The target is a DUF6968 domain-containing protein from Sphingomonas sp. Leaf343.

Target sequence: MEYSMEQFLGRQISKPDYIRHVFLDSALGPDTGEIRLWMPYHEKAGYWSCLIQISWQSNTHYSIATADDPIGALVSACYMIRALVDASKRSVYYRKQDHGGMPFWINPIISNEVNNRVTGLLKKFETSEIQKIEHQLGV

Starting binder: MKELQKLVEEYKKEARKILKEFKKSGDDEEFSRKMFMLGFKFRRKIAKEAKKNGLDLKELFKAFMEMDDFLIEIHGEQNEFIDRKRAKEKQ

Folding the sequences together gives this model.
């Protein structure tokens, strides 16, 4: 157990490939943290893995996202980050963006039809809000 | 497949034990270390079992996603416990 963790972390603790600095608003007062992400790597079993780390306050959480290609692994990593941020029940900001600035992501196991319908509803809402703003401005 | 499902259920049971240990000890670092090592262990076990049975990546990823969803649940429960403990200490 210690052997595997130490070997893996030793290689992955060297500089993460991407770091996002975040601001936390918590019960202990304001704080900062990092969302860390490593380039995807190919597993011997034929899938891609992407290591992430969420590090804030006294906590550090490593996790691995997976997919059948390296882009998919990166996308899954962002989904995992978003889900972990939301599960922490903390207000995590990247600049002024809530949720650590991570996008909403629809689980890829959900059908293309459901995904398209959800996306269509979001587009309709966005268009409606833009039209309200344009009307208010008189343009 | 039954064998991947069995391994996922074993992962869930072990994850619950780690959470129970955390609720007794309050040791965040040990919880995080044990949860990561558990995930690493079971990903290897599930990948090995899938290869042994000639399963495609689709079945492998279905198992991994179930593990991931459960991990997110466990972290949510950990954070709820931390928040409740802090609220009691301020009363």
């Amino acid at each position: 157990m210690e052997y595997s963790m130490e070997q893996f972390l030793g290689r992955q603790i060297s500089k993460p490939d991407y770091i996002r600095h975040v601001f936390l608003d918590s019960a202990l007062g304001p704080d900062t943290g990092e969302i860390r992400l490593w380039m995807p790597y190919h597993e011997k079993a034929g899938y891609w893995s992407c290591l992430i780390q969420i590090s804030w306050q006294s906590n550090t959480h490593y996790s691995i996202a997976t997919a059948d290609d390296p882009i998919g692994a990166l996308v899954s990593a962002c989904y995992m980050i978003r889900a972990l941020v939301d599960a922490s029940k903390r207000s995590v900001y990247y600049r002024k963006q809530d949720h650590g600035g991570m996008p909403f992501w629809i689980n890829p196991i959900i059908s293309n039809e459901v995904n398209n319908r959800v996306t269509g509803l979001l587009k309709k809402f966005e268009t409606s809000e833009i039209q309200k703003i344009e009307h208010q401005l008189g343009v | 497949m039954k064998e991947l499902q069995k391994l996922v259920e074993e992962y869930k049971k072990e994850a619950r034990k780690i959470l129970k240990e955390f609720k007794k000890s309050g040791d965040d670092e040990e919880f995080s270390r044990k949860m990561f090592m558990l995930g690493f262990k079971f990903r290897r076990k599930i990948a090995k079992e899938a290869k042994k049975n000639g399963l495609d990546l689709k079945e492998l990823f279905k198992a991994f996603m179930e593990m991931d969803d459960f991990l997110i649940e466990i972290h949510g429960e950990q954070n709820e416990f931390i928040d409740r403990k802090r609220a009691k200490e301020k009363q």

Every structure and effect on binding described here comes from computation, not experiment.

Round 1. Does Phe61Tyr + Phe64Val improve the starting binder, our first baseline? Both phenylalanines rest against the target's Tyr47 and Thr66, and Phe61 also reaches its Ala67 and Asp68.

Result: No, predicted binding is worse, and the model cannot place the variant with confidence. The added hydroxyl may fit poorly, or valine may be too small to replace a ring.

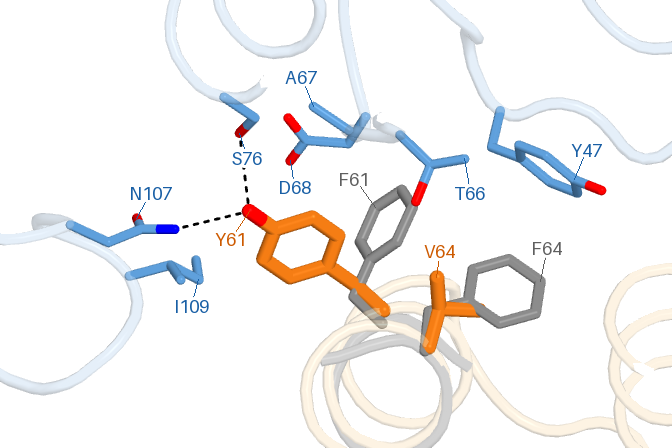
Phe61Tyr + Phe64Val near the target's Tyr47 and Thr66, with old side chains gray, new ones orange and target residues blue. These views use one predicted model apiece and draw its polar contacts as dashes; a bond that most other predictions lack is treated as absent in the text.

Round 2. Does Phe61Asn + Met65Gln hurt or help? Beside Phe61's patch, the binder's Met65 lies against the target's Asn107 and Ile109.

Result: It hurts in the prediction, leaving no reliable pose. Two greasy side chains become polar amides, which are probably costly to bury here.

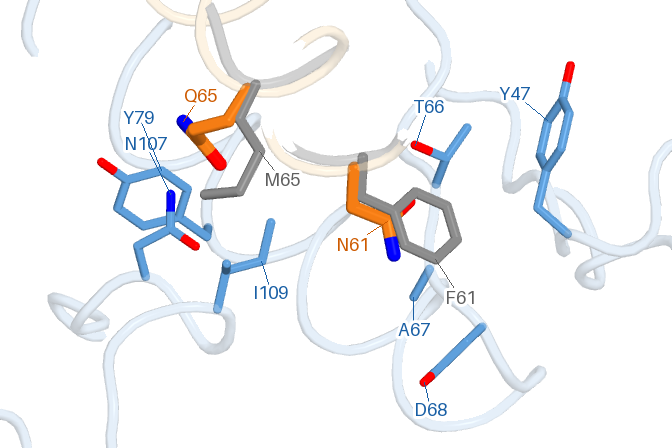
Phe61Asn + Met65Gln by the target's Tyr47, Thr66, Asn107 and Ile109.

Round 3. Is the Leu57Gly + Phe64Val variant predicted to bind better or worse than the baseline? Leu57 only grazes the target's Gly46 and Asp68, while Phe64 covers its Tyr47 and Thr66.

Result: Worse, by the model, with the docking uncertain. Phe64Val has now been in two losing pairs, which suggests the ring matters, though glycine could also loosen the binder's third helix.

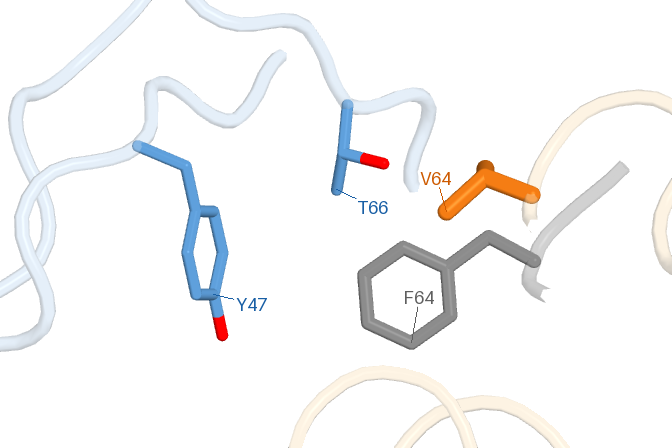
Phe64Val beside the target's Tyr47 and Thr66.

Round 4. Does Asn79Asp + Asp83Pro make a better binder in the prediction? Asn79 touches the target's Ser88 and hydrogen-bonds to its Arg90, which Asp83 just brushes.

Result: No, it is predicted to be worse, and no dependable pose emerges. Aspartate might seem a good partner for arginine, but proline lacks the backbone NH a helix needs and may distort this stretch.

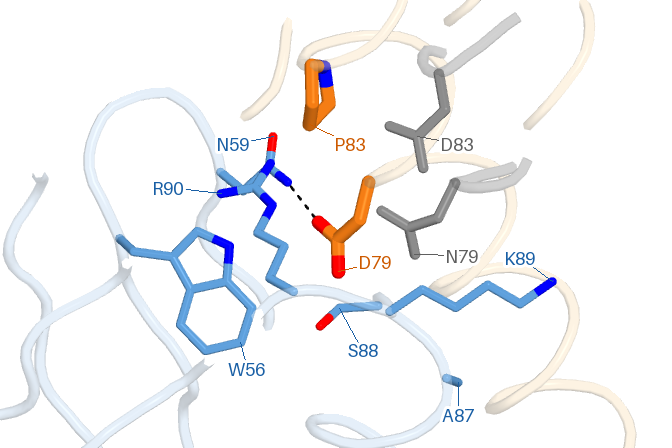
Asn79Asp + Asp83Pro near the target's Ser88 and Arg90.

Round 5. Will Phe61Leu + Ile72Gln + Glu80Ala + Lys90His help or hurt? Phe61 sits on the target's Tyr47 patch and Ile72 on its Ala83 and Leu84. Glu80 forms a salt bridge with the target's Lys89, and Lys90 skims its Ala27.

Result: It hurts computed binding, and the placement is uncertain. Losing a ring, a hydrophobic contact and a charge pair together leaves several plausible culprits.

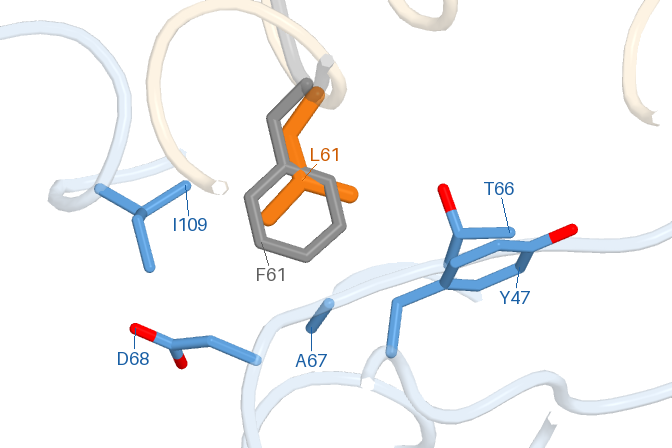
Phe61Leu by the target's Tyr47, Thr66, Ala67 and Asp68.

Round 6. Would the Asp28Gly + Phe36Tyr + Arg43Met + Arg86Glu variant be expected to bind better or worse? Asp28 lightly touches the target's Ser58 and Asn59, and Phe36 nestles among its Met5, Leu51, Tyr62, Ser63 and Ile64. Arg43 hydrogen-bonds to the backbone of that Ile64, while Arg86 leans on the target's Leu28, near its like-charged Arg90.

Result: Neither; predicted binding is about the same, so the baseline stays. The pose, however, is different. Tyr36 meets the target's Trp105, Ile106, Val118 and Leu122, and Met43 its Phe104 and Trp105. Gly28 grazes the target's Ile110, and Glu86 has no stable partner. The tie says little about how these changes suit the original site.

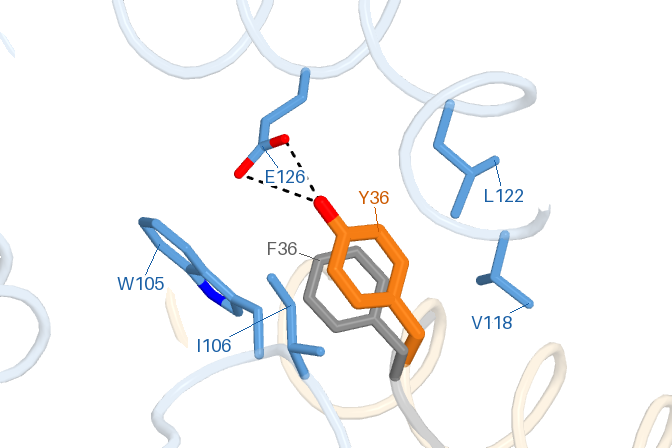
Phe36Tyr, with the two binders superimposed, near the target's Trp105, Ile106, Val118 and Leu122.

Round 7. Is Ile18Leu + Phe36Ile predicted to give a better binder? Ile18, in the first helix, makes no lasting target contact. Phe36, in the second, lies between the target's Met5, Leu51 and strand residues 62 to 64.

Result: Yes, predicted binding improves, and this becomes the baseline. Ile36 keeps those contacts except Met5, and Leu18 stays off the interface. The binder's Asp28 gains contact with the target's Asn59 and a hydrogen bond to its Thr60 backbone, and Ser32 now presses against that threonine. A smaller hydrophobe may let the helix settle closer, though Leu18 could contribute indirectly.

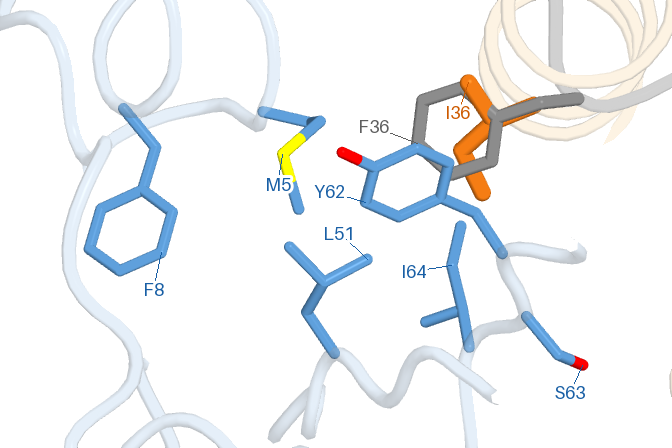
Phe36Ile among the target's Met5, Leu51, Tyr62, Ser63 and Ile64.

Round 8. Does Phe40Tyr + Arg44Gln hurt or help? Phe40 contacts the target's Met5 and Ile64, while Arg44 hardly reaches its Ser4.

Result: Neither, in the prediction, and the baseline stands. Tyr40 keeps only Met5, and Gln44 brushes the target's Glu43 and Tyr47. The binder's Ile72 gains the target's Leu84, but Ile36, Arg43 and Leu60 each lose a contact. The contacts alone don't explain the tie.

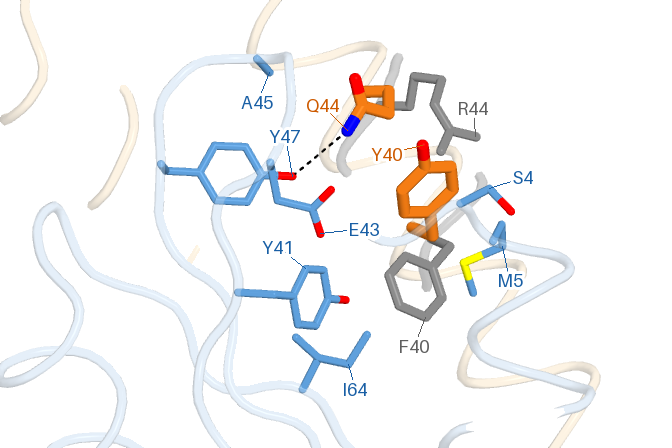
Phe40Tyr + Arg44Gln near the target's Ser4, Met5, Tyr47 and Ile64.

Round 9. Is the Leu60Phe + Leu71Ile variant predicted to bind better or worse than the baseline? Leu60 lies against the target's Tyr47, and Leu71 against its His61 and Ser63.

Result: Far worse, as modelled, with no trustworthy pose. Both positions stay hydrophobic, so shape is the likely problem: a rigid ring may crowd Tyr47, or isoleucine's branch near the backbone may sit badly in the helix.

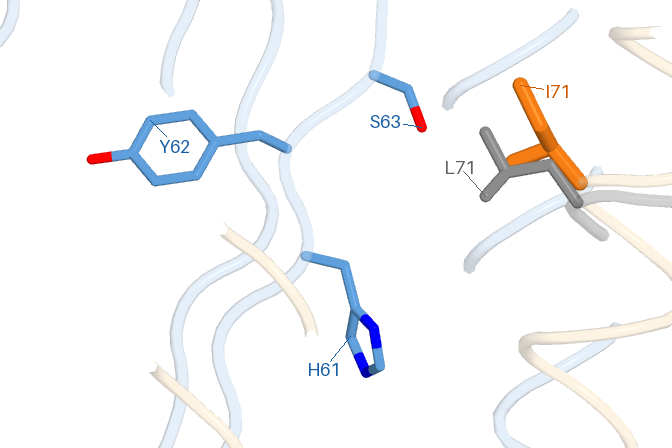
Leu71Ile beside the target's His61, Tyr62 and Ser63.

Round 10. Does Asp28Glu + Arg44Leu improve the binder? Asp28 touches the target's Asn59 and Thr60 and hydrogen-bonds to the latter's backbone. Arg44 only skims the target's Ser4.

Result: No, predicted binding is worse, and the pose shifts. Glu28 moves along to the target's Ser58 and Asn59, bonding to the Asn59 backbone, and Leu44 finds no steady partner. The binder's Ser32 and His75 lose hydrogen bonds to the target's backbone. Glutamate's extra carbon may nudge the interface out of register.

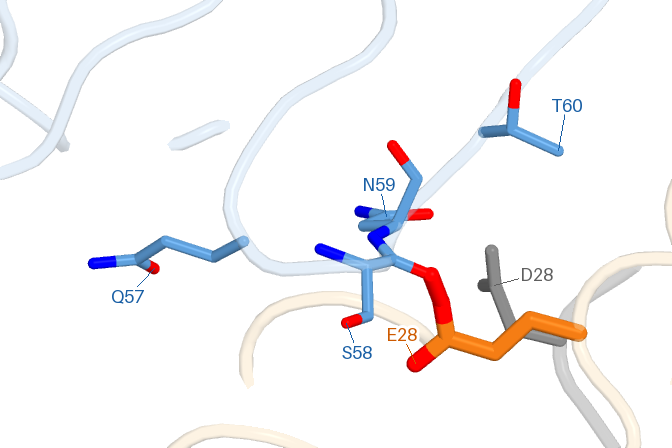
Asp28Glu along the target's Ser58, Asn59 and Thr60.

Round 11. Will His75Tyr + Asn79Met hurt or help? His75 both touches and hydrogen-bonds to the target's His61 and Leu84, the latter through the backbone. Asn79 rests on the target's Ser88 and Arg90 and hydrogen-bonds to its Asn59 and Arg90.

Result: It helps predicted binding greatly, and the pair joins the baseline. Tyr75 spans the target's His61, Leu84 and Ser88, while Met79 lies across its Asn59, Ser88 and Arg90. The old side chains' hydrogen bonds are gone, so broader packing probably outweighs them; exposed hydrogen bonds often earn little because water competes for them. Amid other rearrangements, the binder's Arg86 gains a bond to the target's Gln57 backbone.

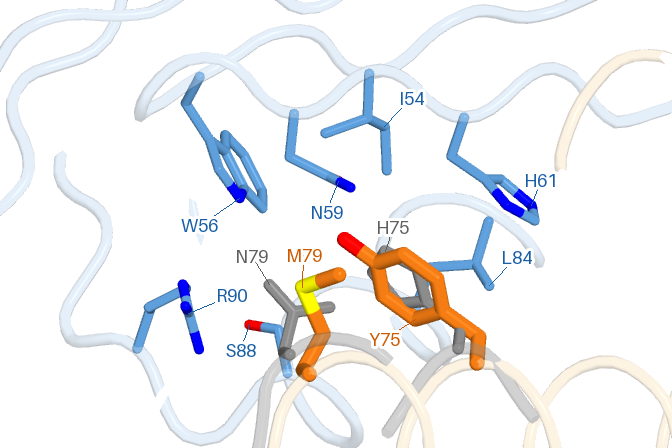
His75Tyr + Asn79Met by the target's Asn59, His61, Leu84, Ser88 and Arg90.

Round 12. Would the Gly76Met + Arg86Ile variant be expected to bind better or worse? Gly76 scarcely touches the target's Ala87. Arg86 contacts the target's Leu28 and bonds to its Gln57 backbone, despite the positive Arg90 nearby.

Result: Worse than the baseline, in the prediction. Met76 reaches the target's Ala87 and Lys89, but Ile86 holds on to nothing, and the binder's Met65 and Met79 lose the target's Ile110 and Arg90, respectively. Arginine's reach may be worth the repulsion, or the bulk at 76 may push the helix away.

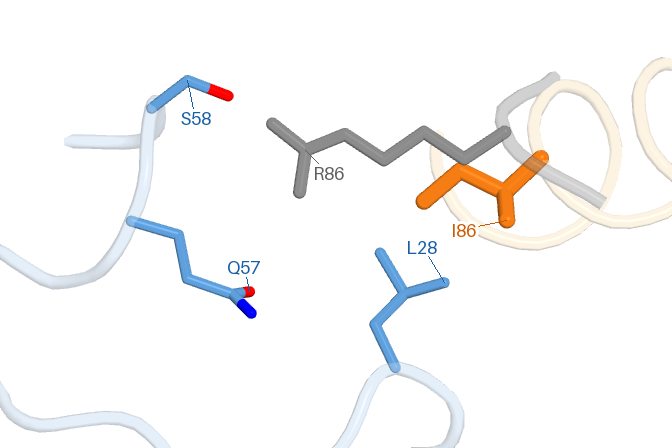
Arg86Ile near the target's Leu28, Gln57 and Ser58.

Round 13. Does Arg43Ile + Tyr75His make a better binder, as modelled? Arg43 leans on the target's Ile64, and Tyr75 covers its His61, Leu84 and Ser88.

Result: No, it is predicted to be far worse and cannot be docked confidently. Losing tyrosine's broad contact is a likely cost, but earlier baselines docked with His75, so the shorter side chain at 43 may share the blame.

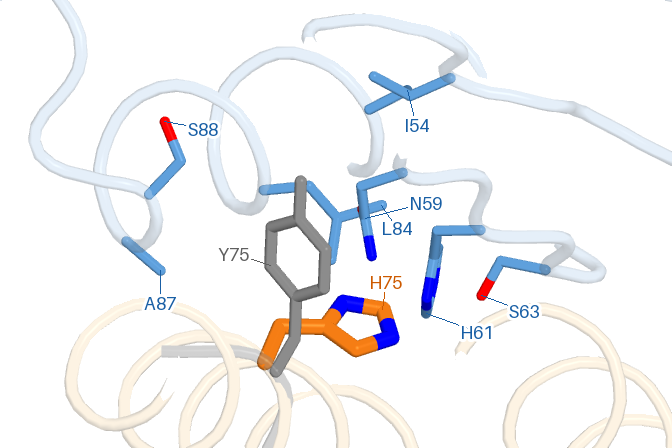
Tyr75His, with the two binders superimposed, near the target's His61, Leu84 and Ser88.

Round 14. Does Ser32Asn + Glu49Ala + Met79Ile + Arg86Gln help or hurt? Ser32 hydrogen-bonds to the target's Tyr62 backbone, and Glu49 has no regular partner. Met79 spans the target's Asn59, Ser88 and Arg90, and Arg86 reaches its Leu28 and Gln57.

Result: It hurts modelled binding. Asn32 bonds to the target's Thr60 backbone instead, Ile79 keeps only Ser88, and neither Ala49 nor Gln86 makes steady contact. The binder's Asp28 and Phe40 lose contacts too. Shortening 79 and 86 plausibly weakens this end of the interface.

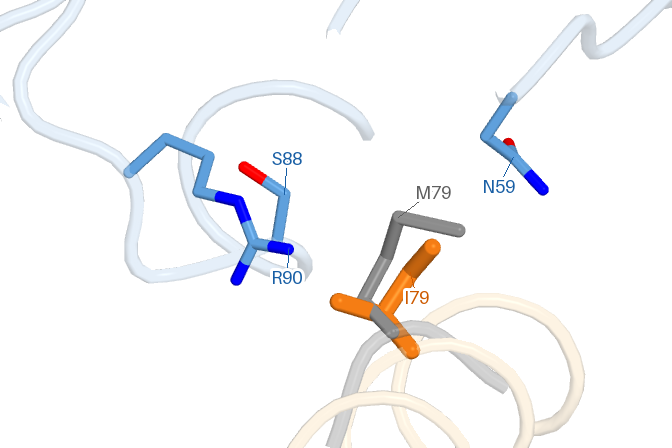
Met79Ile by the target's Asn59, Ser88 and Arg90.

Round 15. Is the Arg44Leu + Ile72Met + Tyr75Ser + Met79Tyr variant predicted to bind better or worse than the baseline? Arg44 grazes the target's Met5 and Tyr47, and Ile72 sits on its Ala83. Tyr75 and Met79 together cover the target's Asn59, His61, Leu84, Ser88 and Arg90.

Result: Far worse, by prediction, with no convincing pose. Serine probably leaves a gap that a tyrosine one turn along cannot fill, although four changes prevent a firm assignment.

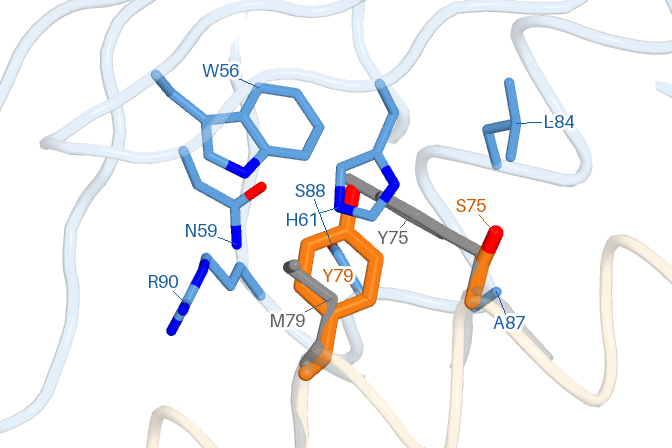
Met79Tyr + Tyr75Ser near the target's His61, Leu84, Ser88 and Arg90.

Round 16. Does Glu29Asp + Ile72Trp + Gly76Leu + Gln78Ser improve the binder? Ile72 rests on the target's Ala83. Glu29, Gly76 and Gln78 make only glancing contact with its Thr60, Ala87 and Asn59, respectively.

Result: No, computed binding is far worse, and the pose is unresolved. Tryptophan and leucine add bulk opposite two alanines on a target helix, where there may be little room.

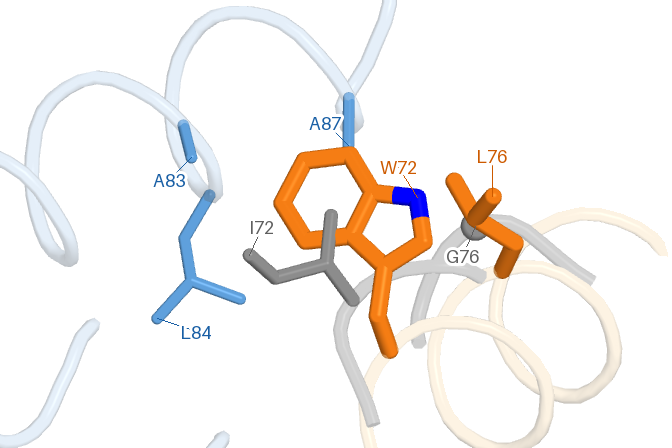
Ile72Trp + Gly76Leu facing the target's Ala83, Leu84 and Ala87.

Round 17. Will Ser32Asn + Phe40Val + Leu57Lys + Leu60Met hurt or help? Ser32 bonds to the target's Tyr62 backbone, and Phe40 touches its Met5 and Ile64. Leu57 and Leu60 only brush the target's Asp68 and Tyr47, respectively.

Result: It helps in the prediction, and all four enter the baseline. Asn32 bonds to the target's Thr60 backbone and Lys57 to its Gly46 backbone. Val40 meets the target's Phe8, Met60 settles against its Tyr47, and the binder's Ile36 trades Phe8 for Met5. Long, flexible side chains at 57 and 60 may turn glancing contacts into useful ones. No single change can take the credit, and Ser32Asn also appeared in a losing set.

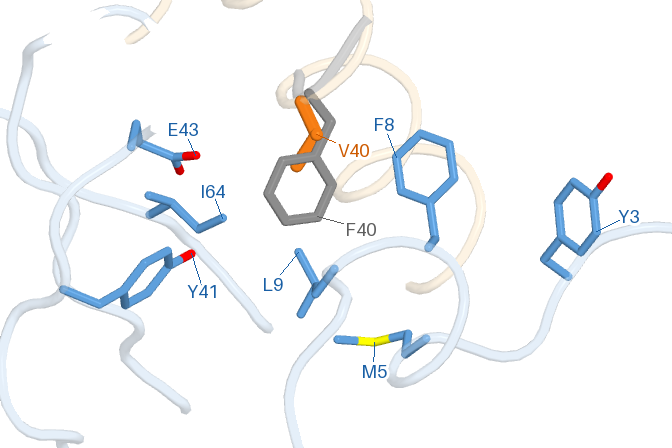
Phe40Val among the target's Met5, Phe8 and Ile64.

Round 18. Would the Asn32Arg + Arg43Lys variant be expected to bind better or worse? Asn32 hydrogen-bonds to the target's Thr60 backbone, and Arg43 lies against its Ile64.

Result: Worse than the baseline, as predicted by the model. Arg32 touches Thr60 without the hydrogen bond, while Lys43 bonds to the Ile64 backbone and contacts the target's Thr66. New contacts form elsewhere, but the binder's Tyr75 loses the target's Ser88 and Met79 loses its Arg90. Those losses may outweigh the gains.

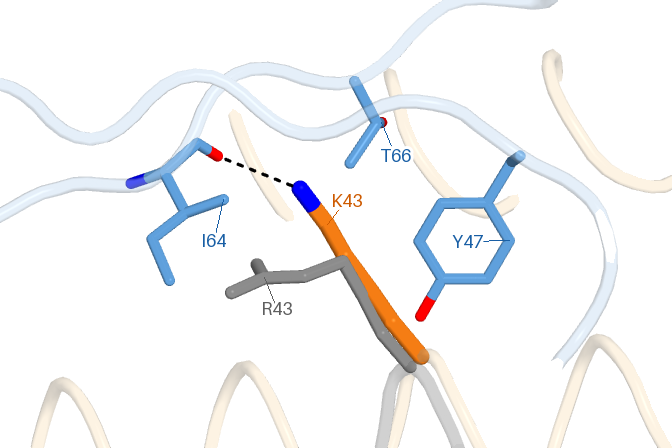
Arg43Lys beside the target's Tyr47, Ile64 and Thr66.

Round 19. Is Leu71Ala + Asp83Glu predicted to make a better binder? Leu71 lightly touches the target's His61 and Ser63, and Asp83 forms a salt bridge with its Arg90.

Result: No, predicted binding is worse. Glu83 keeps the bridge and adds the target's Leu28, and the binder's Arg86 gains contacts. But Ala71 no longer holds any contact, and Met79 slips off Arg90. Leucine may support the interface more than its light touch suggests.

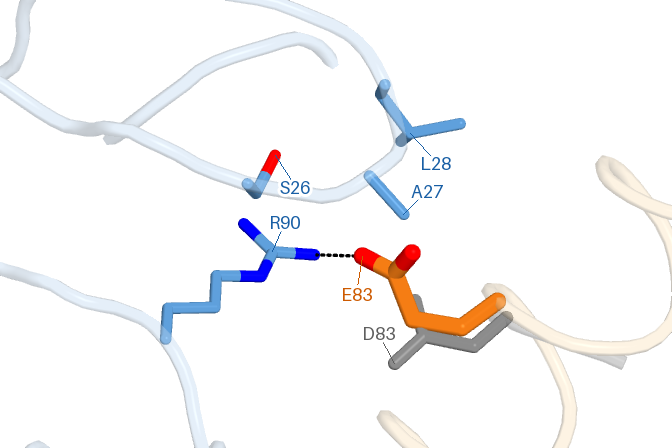
Asp83Glu near the target's Leu28 and Arg90.

The best design comes from round 17 and carries Ile18Leu + Ser32Asn + Phe36Ile + Phe40Val + Leu57Lys + Leu60Met + His75Tyr + Asn79Met. It has a confidently modelled interface and is predicted to bind far better than the start.

Its sequence: MKELQKLVEEYKKEARKLLKEFKKSGDDEEFNRKMIMLGVKFRRKIAKEAKKNGLDKKEMFKAFMEMDDFLIEIYGEQMEFIDRKRAKEKQ

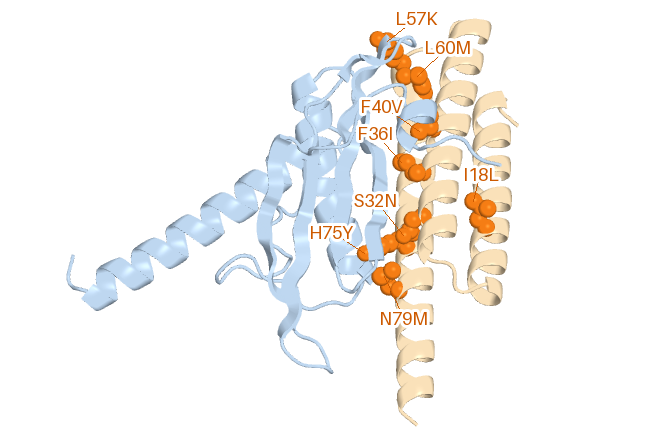
The whole complex, target pale blue and binder pale orange, with side chains that differ from the start as orange spheres.

So what does this target want? Since changes always came in groups, each preference is an inference. On the binder's third helix, the predictions favor phenylalanines at 61 and 64 over the target's Tyr47 and Thr66, with flexible Met60 beside them and Lys57 reaching its Gly46 backbone. Further along, they favor Ile72 against the target's Ala83 and Leu84, a broad tyrosine ring at 75 across its His61, Leu84 and Ser88, and a long methionine at 79 over its Ser88 and Arg90. An acid at 83 pairs with that arginine, and Arg86 reaches the target's Gln57 backbone.

On the second helix, the predictions favor compact hydrophobes, Ile36 and Val40, against the target's Met5, Phe8 and strand residues 62 to 64. They also favor a small hydrogen-bonding residue at 32 and arginine at 43, along the same strand.

They argue against replacing the rings at binder positions 61, 64 and 75, adding bulk at 72 and 76, shortening 71, 79 or 86, and putting glycine at 57 or proline at 83. Variants that pull Met79 off the target's Arg90 repeatedly fare worse in the model, even when they gain contacts elsewhere.